Designing a nanobody against bacteriohemerythrin

The target is bacteriohemerythrin from Chloroflexota: MYTPKELLWRDEMTTGVVELDAQHKYLIDFFNDLGYSIKRKFDPVDISKVLKVMKYYAEWHFHQEEECMLRYHCPVAEKNIKAHAVFMDKFIEYQREYEQSGGSVDLAVRIHKELSDWIMNHIMVVDTELSLYAQ

The starting nanobody, numbered sequentially along its chain, is: QVQLVESGGGLVQAGDSLRLSCAASGRTDRIRRMGWFRQAPGKERERVASINLLVGIPDYADSVKGRFTISRDNAKRTLYLQMNTLKPEDTAVYYCAALVSLETDYWGQGTQVTVSS

The two are predicted to dock like this:
């Protein structure tokens, strides 16, 4: 059975905006906490609670980042807003599917992998563009 | 390295209360979650309660909801489990655990809780 993979902060993920970098580290910690809850076979209700908190935090963080990119006139700002909307739609769909499945372990593992892979690549490829404009 | 030391176990009667303590020492700055697990003879170790140190939200197994409360004293680096309305089914060795990473967690030696009818 696949065990959720631990996510690690890498210095190459730095945006140069202190608050956003701290928020990215915190988001990584949330994905690792989700992985732990799956590994330890928490009740589906508790895993669903972790997903809901992660969703709320991700929405808040994306709004902060979008405002920041617009303030610094980052060229990818509009593209980033669209990418965030697509991710949040997928997150909401996965959350609904997890609850409808009655807490499928296989689905929880897939959700963790899909969302964490997306967020790590997004931070590395898109969010680091901010370092060129924020000083 | 994280060291965890549990205390507060004992023999009590059904309906009684107990408070377990877990003192954490060493490199505690990387701990992301702490919790209590228990193991009764012939059964698998099960989660009783845990707390996510990122947001401070506790979670509980269904069997203990409304009866047990997990809490933490930040200044003393101590995790507590207040166990009220104890039942014979709560008899087990109770372990404190600390998550540092998915590959690394730390466990105490356990403290015995025995609830007689």
């Amino acid at each position: 059975m696949y065990t959720p993979k631990e996510l690690l902060w890498r210095d190459e993920m730095t945006t140069g905006v202190v608050e956003l970098d701290a928020q990215h580290k915190y988001l990584i910690d949330f994905f690792n906490d989700l992985g732990y809850s799956i590994k330890r076979k928490f009740d589906p209700v508790d895993i669903s609670k972790v997903l809901k908190v992660m969703k709320y935090y991700a929405e808040w963080h994306f709004h902060q980042e979008e405002e920041c990119m617009l303030r610094y006139h980052c060229p990818v700002a509009e593209k980033n807003i669209k990418a965030h909307a697509v991710f949040m739609d997928k997150f909401i769909e996965y959350q609904r599917e997890y609850e409808q499945s009655g807490g499928s372990v296989d689905l929880a593992v897939r959700i963790h992998k899909e969302l964490s892979d997306w967020i790590m690549n997004h931070i590395m490829v898109v969010d680091t563009e901010l370092s060129l404009y924020a000083q | 390295q994280v060291q965890l030391v549990e205390s507060g176990g004992g023999l009590v009667q059904a309906g009684d209360s107990l408070r377990l303590s877990c003192a954490a020492s060493g490199r505690t700055d990387r701990i992301r979650r702490m919790g209590w697990f228990r193991q009764a003879p012939g059964k698998e170790r099960e989660r009783v309660a845990s707390i996510n140190l990122l947001v401070g939200i506790p979670d509980y197994a269904d069997s203990v909801k409304g009866r047990f409360t997990i809490s933490r004293d930040n200044a003393k680096r101590t995790l507590y489990l207040q166990m009220n309305t104890l039942k014979p089914e709560d008899t087990a060795v109770y372990y404190c655990a600390a998550l540092v990473s998915l590959e690394t967690d730390y466990w105490g030696q356990g403290t015995q809780v025995t609830v007689s009818s």

All structures and outcomes here are computed rather than measured, so every statement about binding is a prediction from a modeled interface.

If R33Y is introduced into the starting design, binding is predicted to suffer. The binder's Arg33, in CDR1, forms a salt bridge with the target's Asp33 and lies against its Tyr36 and Phe42. Tyrosine suits aromatic neighbors but has no positive charge, which may matter in this setting. The variant cannot be placed reliably on the target, and the starting design remains the running best.

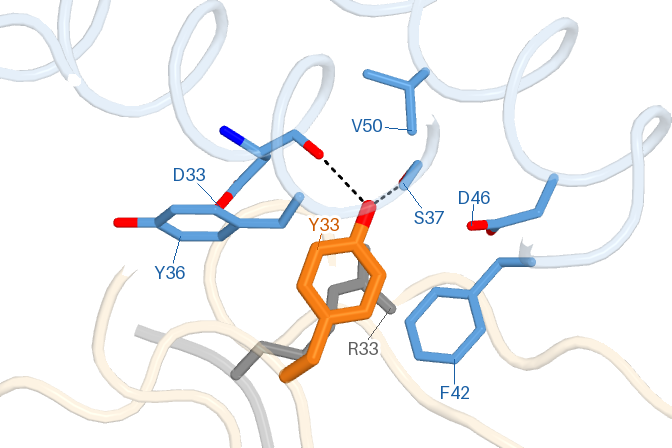
R33Y near the target's Asp33, Tyr36 and Phe42, with the old side chain in gray, the new one in orange and target residues in blue. Dashes in these pictures mark polar contacts in a single prediction; some don't hold up in repeat predictions, and the text doesn't count them.

With S101I in place, the target is expected to be engaged less well than by the running best. Ser101, in the binder's CDR3, makes a hydrogen bond to the target's Glu6. Isoleucine is bulkier and has no hydroxyl, so it plausibly fits poorly beside that carboxylate. No dependable binding geometry emerges, and serine stays.

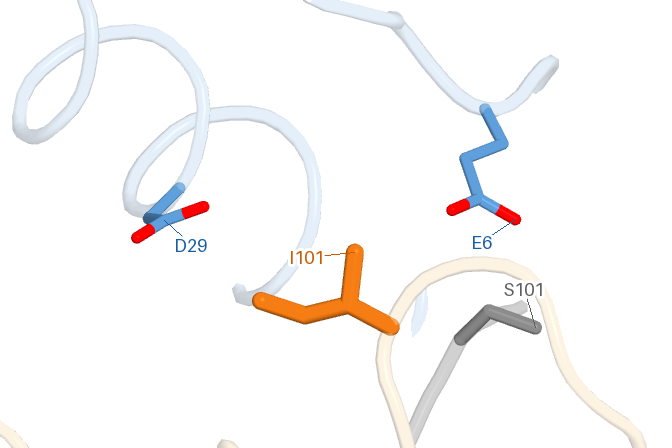
S101I laid onto the earlier design's pose, with the target's Glu6 and Asp29.

The variant combining V55L and E103D has a predicted affinity below the running best. In the binder, Val55 of CDR2 rests on the target's Phe30, while Glu103 of CDR3 only grazes the target's Glu6 and Lys39. Leucine might crowd Phe30, but the binding position is uncertain and the two substitutions cannot be judged separately. Both are dropped.

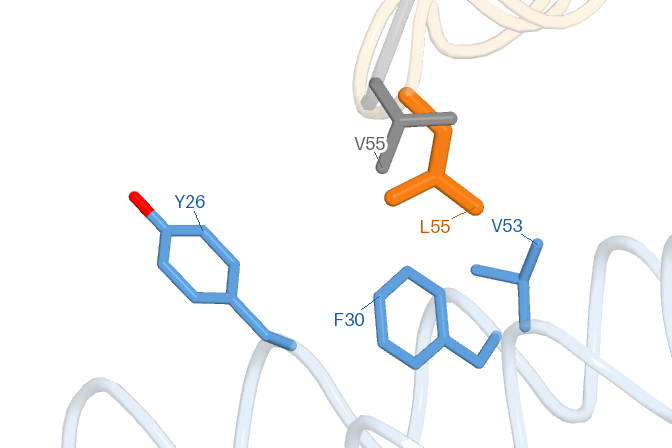
V55L beside the target's Tyr26, Phe30 and Val53.

L54F weakens predicted binding. The binder's Leu54, in CDR2, nestles against Tyr26, Asp29 and Phe30 on a target helix, and a backbone hydrogen bond links it to Tyr26. A rigid phenyl ring may be too broad for this spot, although the model is too unsure of the complex to show a clash. Leucine is retained.

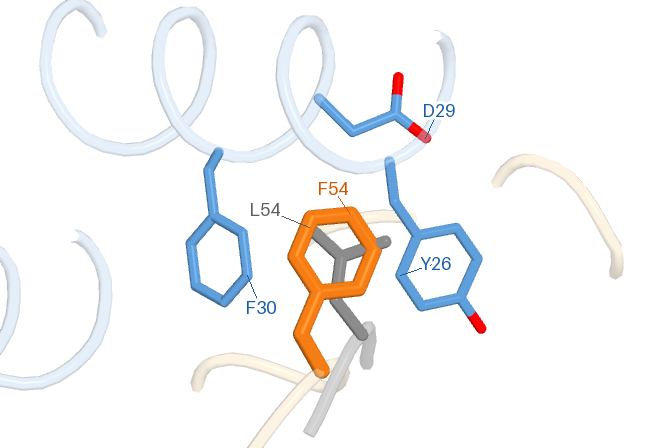
L54F among the target's Tyr26, Asp29 and Phe30.

For L99I, the predicted outcome is essentially no change in affinity. Leu99 in the binder's CDR3 leans on the target's Tyr36, and isoleucine does the same. The ring seems indifferent to where this side chain branches, and the running best keeps its leucine.

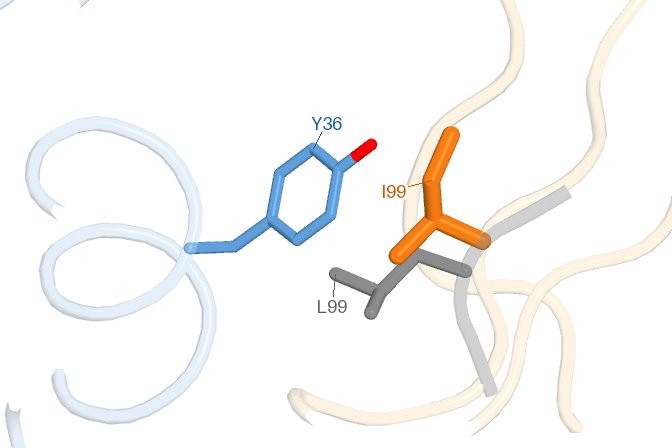
L99I next to the target's Tyr36.

If D105E is introduced, predicted binding stays about the same. The binder's Asp105, in CDR3, forms a salt bridge with the target's Arg40. Glutamate preserves it and, being one carbon longer, also touches and hydrogen-bonds to the target's Tyr36. The binder's Phe37 gains contact with Arg40, while its Leu102 loses the target's Pro4. These shifts bring no net benefit, and the substitution is set aside.

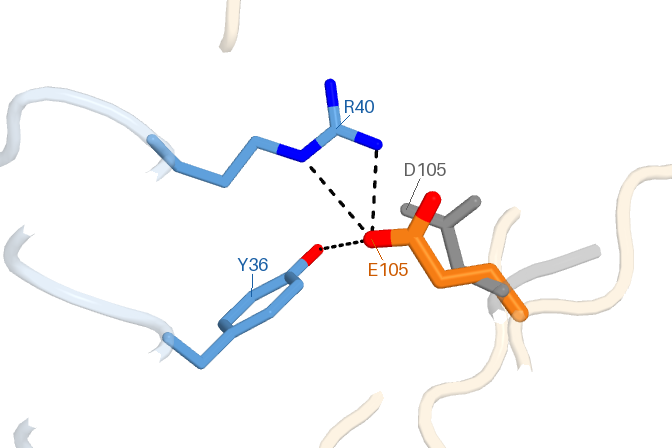
D105E with the target's Tyr36 and Arg40.

With S101E and L102M in place, the modeled complex is weaker than that of the running best. The binder's Leu102 is a hub in CDR3, touching the target's Pro4, Lys5, Glu6, Gly35 and Tyr36 and making backbone hydrogen bonds with Glu6 and Lys39. Methionine could loosen that fit, and glutamate in place of Ser101 could repel Glu6. With no trustworthy structure, either explanation remains possible, and neither substitution is kept.

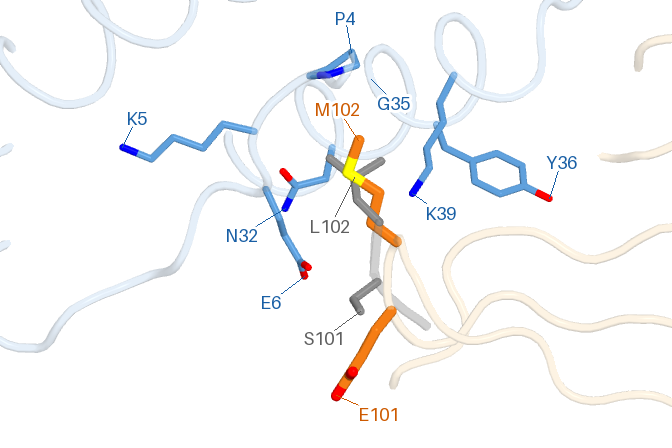
S101E and L102M near the target's Pro4, Lys5, Glu6, Gly35, Tyr36 and Lys39.

The affinity of the variant carrying V55A and L99N probably rises above the running best, according to the model. The binder's smaller Ala55 still reaches the target's Phe30, and its polar Asn99 still rests on Tyr36. Elsewhere, the binder's Asp105 gains packing and a hydrogen bond with Tyr36, while its Arg32 loses a salt bridge to the target's Asp29. Less hydrophobic bulk may let the loops settle more comfortably, though neither substitution can claim the gain alone. This variant becomes the running best.

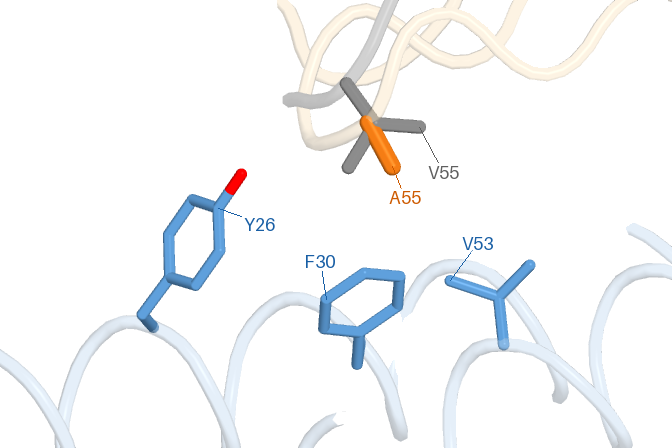
V55A beside the target's Tyr26, Phe30 and Val53.

N52Y greatly weakens predicted binding. Asn52, in the binder's CDR2, hydrogen-bonds to the target's Asp33. Tyrosine can also donate a hydrogen bond, but from the far end of a large ring, which probably cannot fit where the compact amide sits. The model finds no convincing arrangement, so asparagine stays.

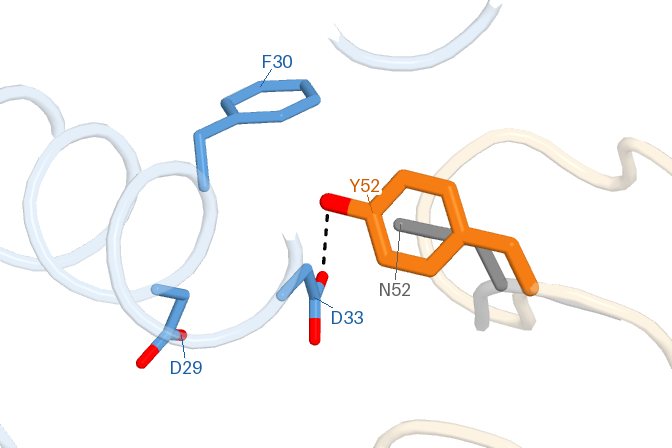
N52Y near the target's Asp29, Phe30 and Asp33.

For S101H, the predicted outcome is a large loss of affinity. In the current running best, the binder's Ser101 only brushes the target's Glu6 and Tyr36, so there is little direct contact to lose. The variant has no reliable placement and is discarded. Hydrophobic and polar replacements have now both fared badly, suggesting that this position needs to be small, perhaps to preserve the shape of CDR3.

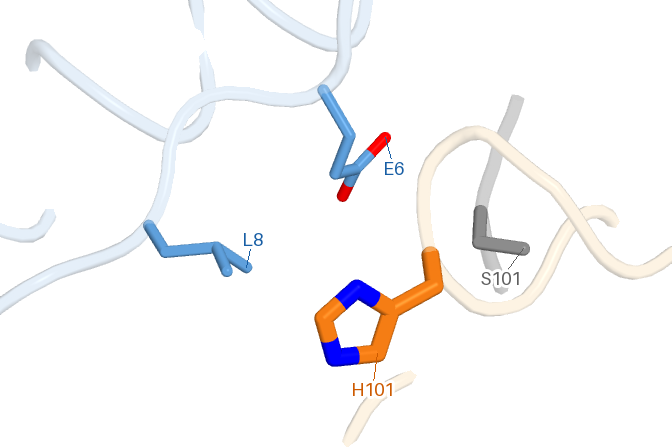
S101H laid onto the earlier design's pose, with the target's Glu6 and Leu8.

If R33Y and P58I are introduced together, predicted binding is severely impaired. The binder again gives up the salt bridge from Arg33 to the target's Asp33, and it also loses Pro58, a CDR2 residue in marginal contact with the target's Lys49. The geometry of the complex is unresolved. The result resembles that of R33Y alone, so it says little about isoleucine, and the pair is dropped.

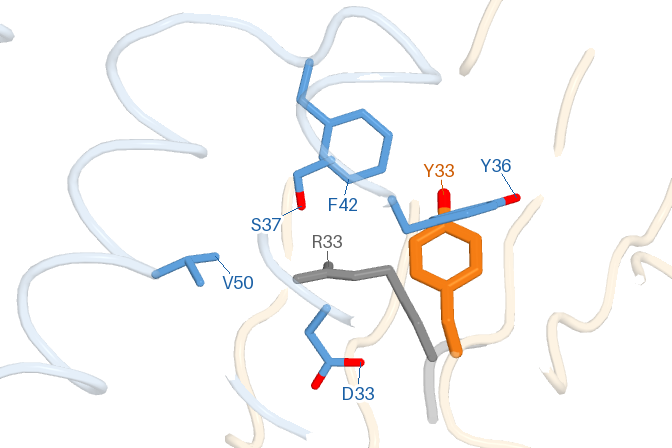
R33Y near the target's Asp33, Tyr36, Ser37 and Phe42.

With R33M and D59T in place, the target is predicted to be engaged far less well than by the running best. Methionine keeps some of the reach of the binder's Arg33 without its charge. Asp59, in the binder's CDR2, lies against the target's Phe42 and Asp46, and threonine would remove the like-charge pairing with the latter. Any such relief is evidently insufficient, but without a credible structure the loss cannot be assigned to either substitution. Neither is carried forward.

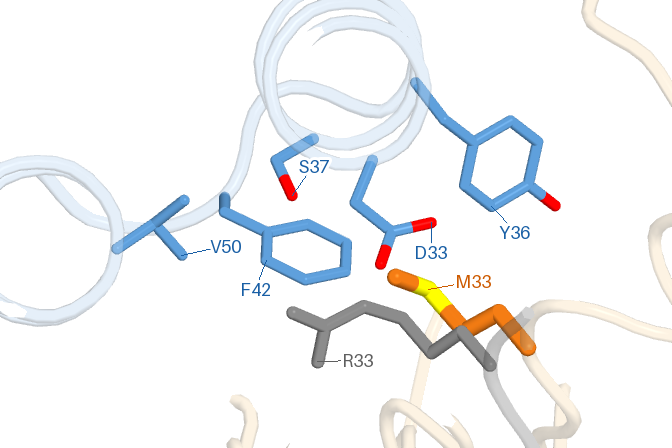
R33M near the target's Asp33, Tyr36, Ser37 and Phe42.

The variant with R33Y and D105E has a predicted affinity above the running best. The binder's Tyr33 gives up the salt bridge but packs against the target's Tyr36, Phe42 and now Arg40. Glu105 holds its salt bridge to Arg40 while letting go of Tyr36.

The surrounding interface rearranges too. The binder's Arg32 regains its salt bridge to Asp29, its Ser50 meets Phe42, and its framework Arg47 leaves Phe42 and hydrogen-bonds to the backbone of Arg40. Hydrogen bonds from the binder's Asn52 to the target's Asp33 and from Leu54 to Tyr26 disappear. Neither substitution helped alone in the starting design, so the gain seems to depend on context, perhaps with tyrosine and glutamate jointly holding Arg40. Both enter the running best.

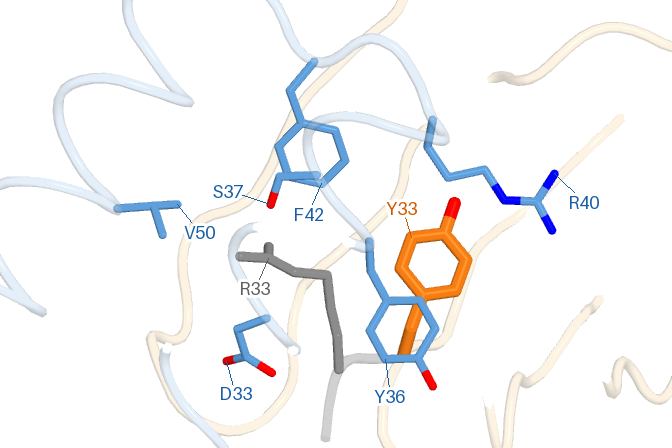
R33Y among the target's Asp33, Tyr36, Arg40 and Phe42.

D59S weakens binding in the prediction. The binder's Asp59 sits close to two target carboxylates, Asp43 and Asp46. Serine removes that apparent repulsion, keeps the packing on Phe42 and Asp46 and the hydrogen bond to the Asp43 backbone, and adds a hydrogen bond to Asp46. However, the binder's Tyr33 shifts from Phe42 toward the target's Asn32, and its Ser50 picks up Tyr36. That shift may be the cost, since the local contacts do not explain the loss. Aspartate stays.

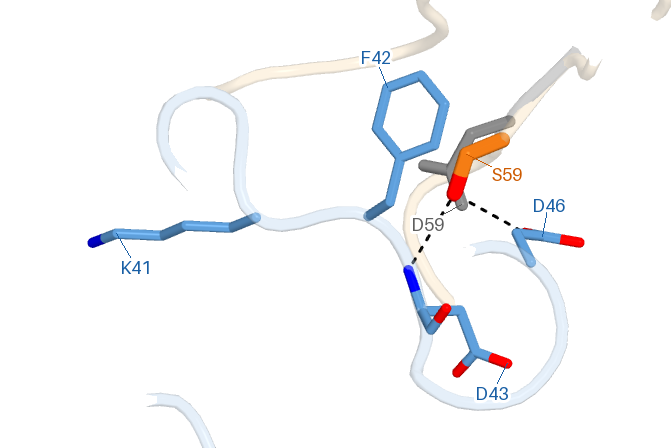
D59S with the target's Phe42, Asp43 and Asp46.

For S101P, the model predicts a steep drop in affinity. The binder's Ser101 now makes a backbone hydrogen bond with the target's Tyr36. Proline lacks a backbone NH and restricts the chain's angles, so it may distort the loop next to Leu102. No well-defined complex results and serine is kept, apparently suiting the loop in both size and flexibility.

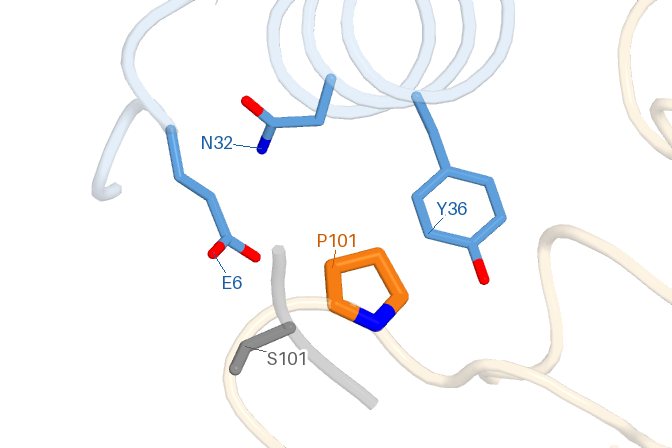
S101P near the target's Glu6, Asn32 and Tyr36.

If V100N is introduced, predicted binding is heavily impaired. Valine and asparagine at this CDR3 position both make only glancing contact with the target's Glu6 and Tyr36. The visible losses are farther away, where the binder's Phe37 and Arg47 both release the target's Arg40. Valine may support the loop from within, an indirect role that a polar amide would fill poorly. It remains in the running best.

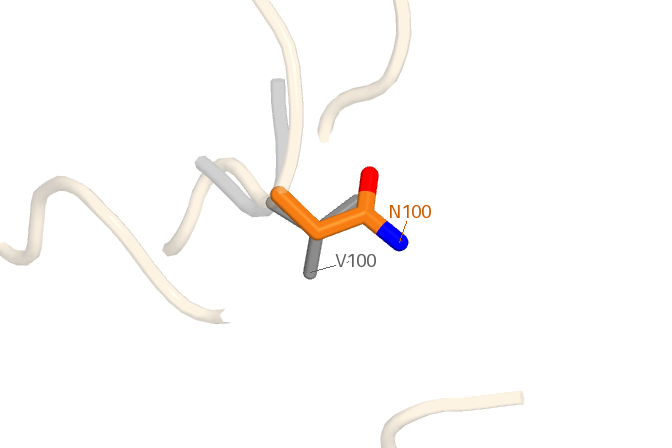
V100N, with no target residue close enough to be drawn.

With P58I in place, the target is predicted to be engaged better than by the running best. Like proline, the binder's new Ile58 hardly reaches the target's Asp46, so direct contact does not explain the gain. The binder's Arg47 trades its hydrogen bond to the Arg40 backbone for a salt bridge with Asp43, and its Leu102 adds packing on Pro4 and Lys39. Freeing the CDR2 backbone may let the nanobody seat itself better. The substitution is carried forward, and its earlier poor showing probably owed more to R33Y without Glu105.

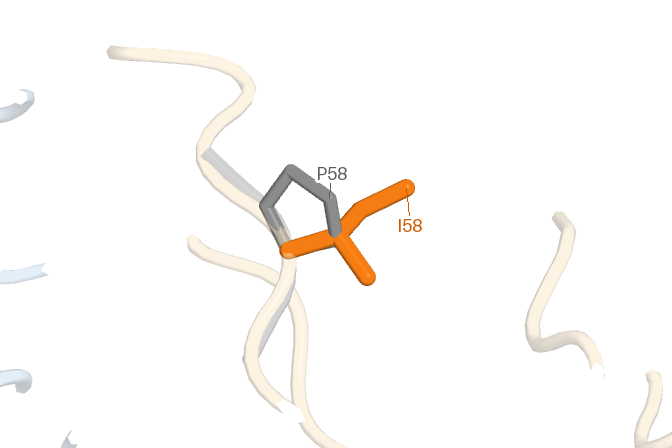
P58I, with no target residue close enough to be drawn.

The variant combining A55L and E105D sinks far below the running best in predicted affinity. The binder's Leu55 keeps contact with the target's Phe30 and reaches Val53, but loses the packing and backbone hydrogen bond that alanine has with Asp33. The shorter Asp105 no longer forms a salt bridge with the target's Arg40. The binder's Tyr33 also slips from Arg40 toward the target's Asp33, its Arg32 leaves Tyr36, and its Arg47 swaps the Asp43 salt bridge for contact with Phe42. This fits the idea that Tyr33 relies on Glu105, though leucine may share the blame. Both substitutions are rejected.

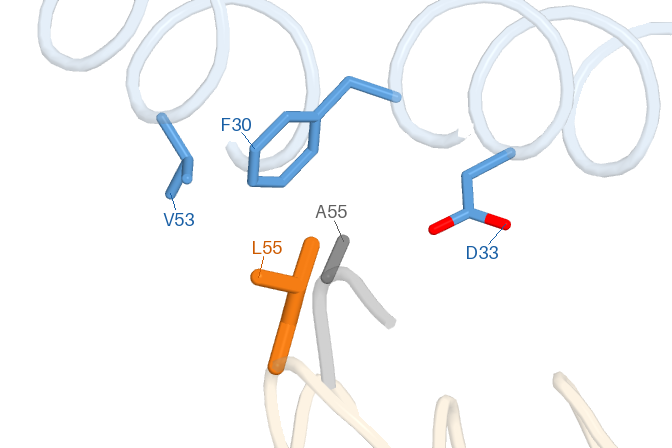
A55L beside the target's Phe30, Asp33 and Val53.

The best design overall carries R33Y, V55A, P58I, L99N and D105E. Its interface is modeled with confidence, and it is predicted to bind far better than the starting nanobody.

Its sequence is: QVQLVESGGGLVQAGDSLRLSCAASGRTDRIRYMGWFRQAPGKERERVASINLLAGIIDYADSVKGRFTISRDNAKRTLYLQMNTLKPEDTAVYYCAANVSLETEYWGQGTQVTVSS

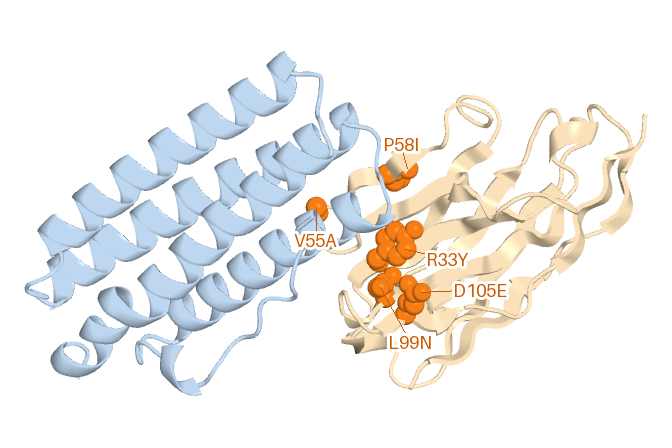
The whole final complex, with the target in pale blue, the binder in pale orange and side chains that differ from the start as orange spheres.

The predictions favor a binder that gathers around the target's Tyr36, Arg40 and Phe42. The binder's aromatic Tyr33 touches all three, but is favored only in the company of Glu105, whose long acidic side chain pairs with Arg40. The small polar Asn99 rests on Tyr36 and hydrogen-bonds to Arg40. Around this center, positive side chains meet the target's acids, with the binder's Arg32 at Asp29 and its Arg47 and Lys65 at Asp43.

Along the target helix bearing Tyr26, Phe30 and Asp33, the models prefer modest side chains in CDR2: a compact polar Asn52, an aliphatic Leu54 and a small Ala55. Nearby, the binder's Ile57 covers the target's Asp46, Lys49 and Val50. In CDR3, Leu102 ties the target's N-terminal loop to Gly35, Tyr36 and Lys39, alongside a small Ser101 and a hydrophobic Val100. Isoleucine at binder position 58 appears to help indirectly.

The predictions argue against aromatic rings at binder positions 52 and 54, bulk or proline at 101, and asparagine at 100, while both variants with leucine at 55 also fare badly. They also favor keeping the binder's Asp59 despite its acidic neighbors, and keeping Tyr33 and Glu105 together.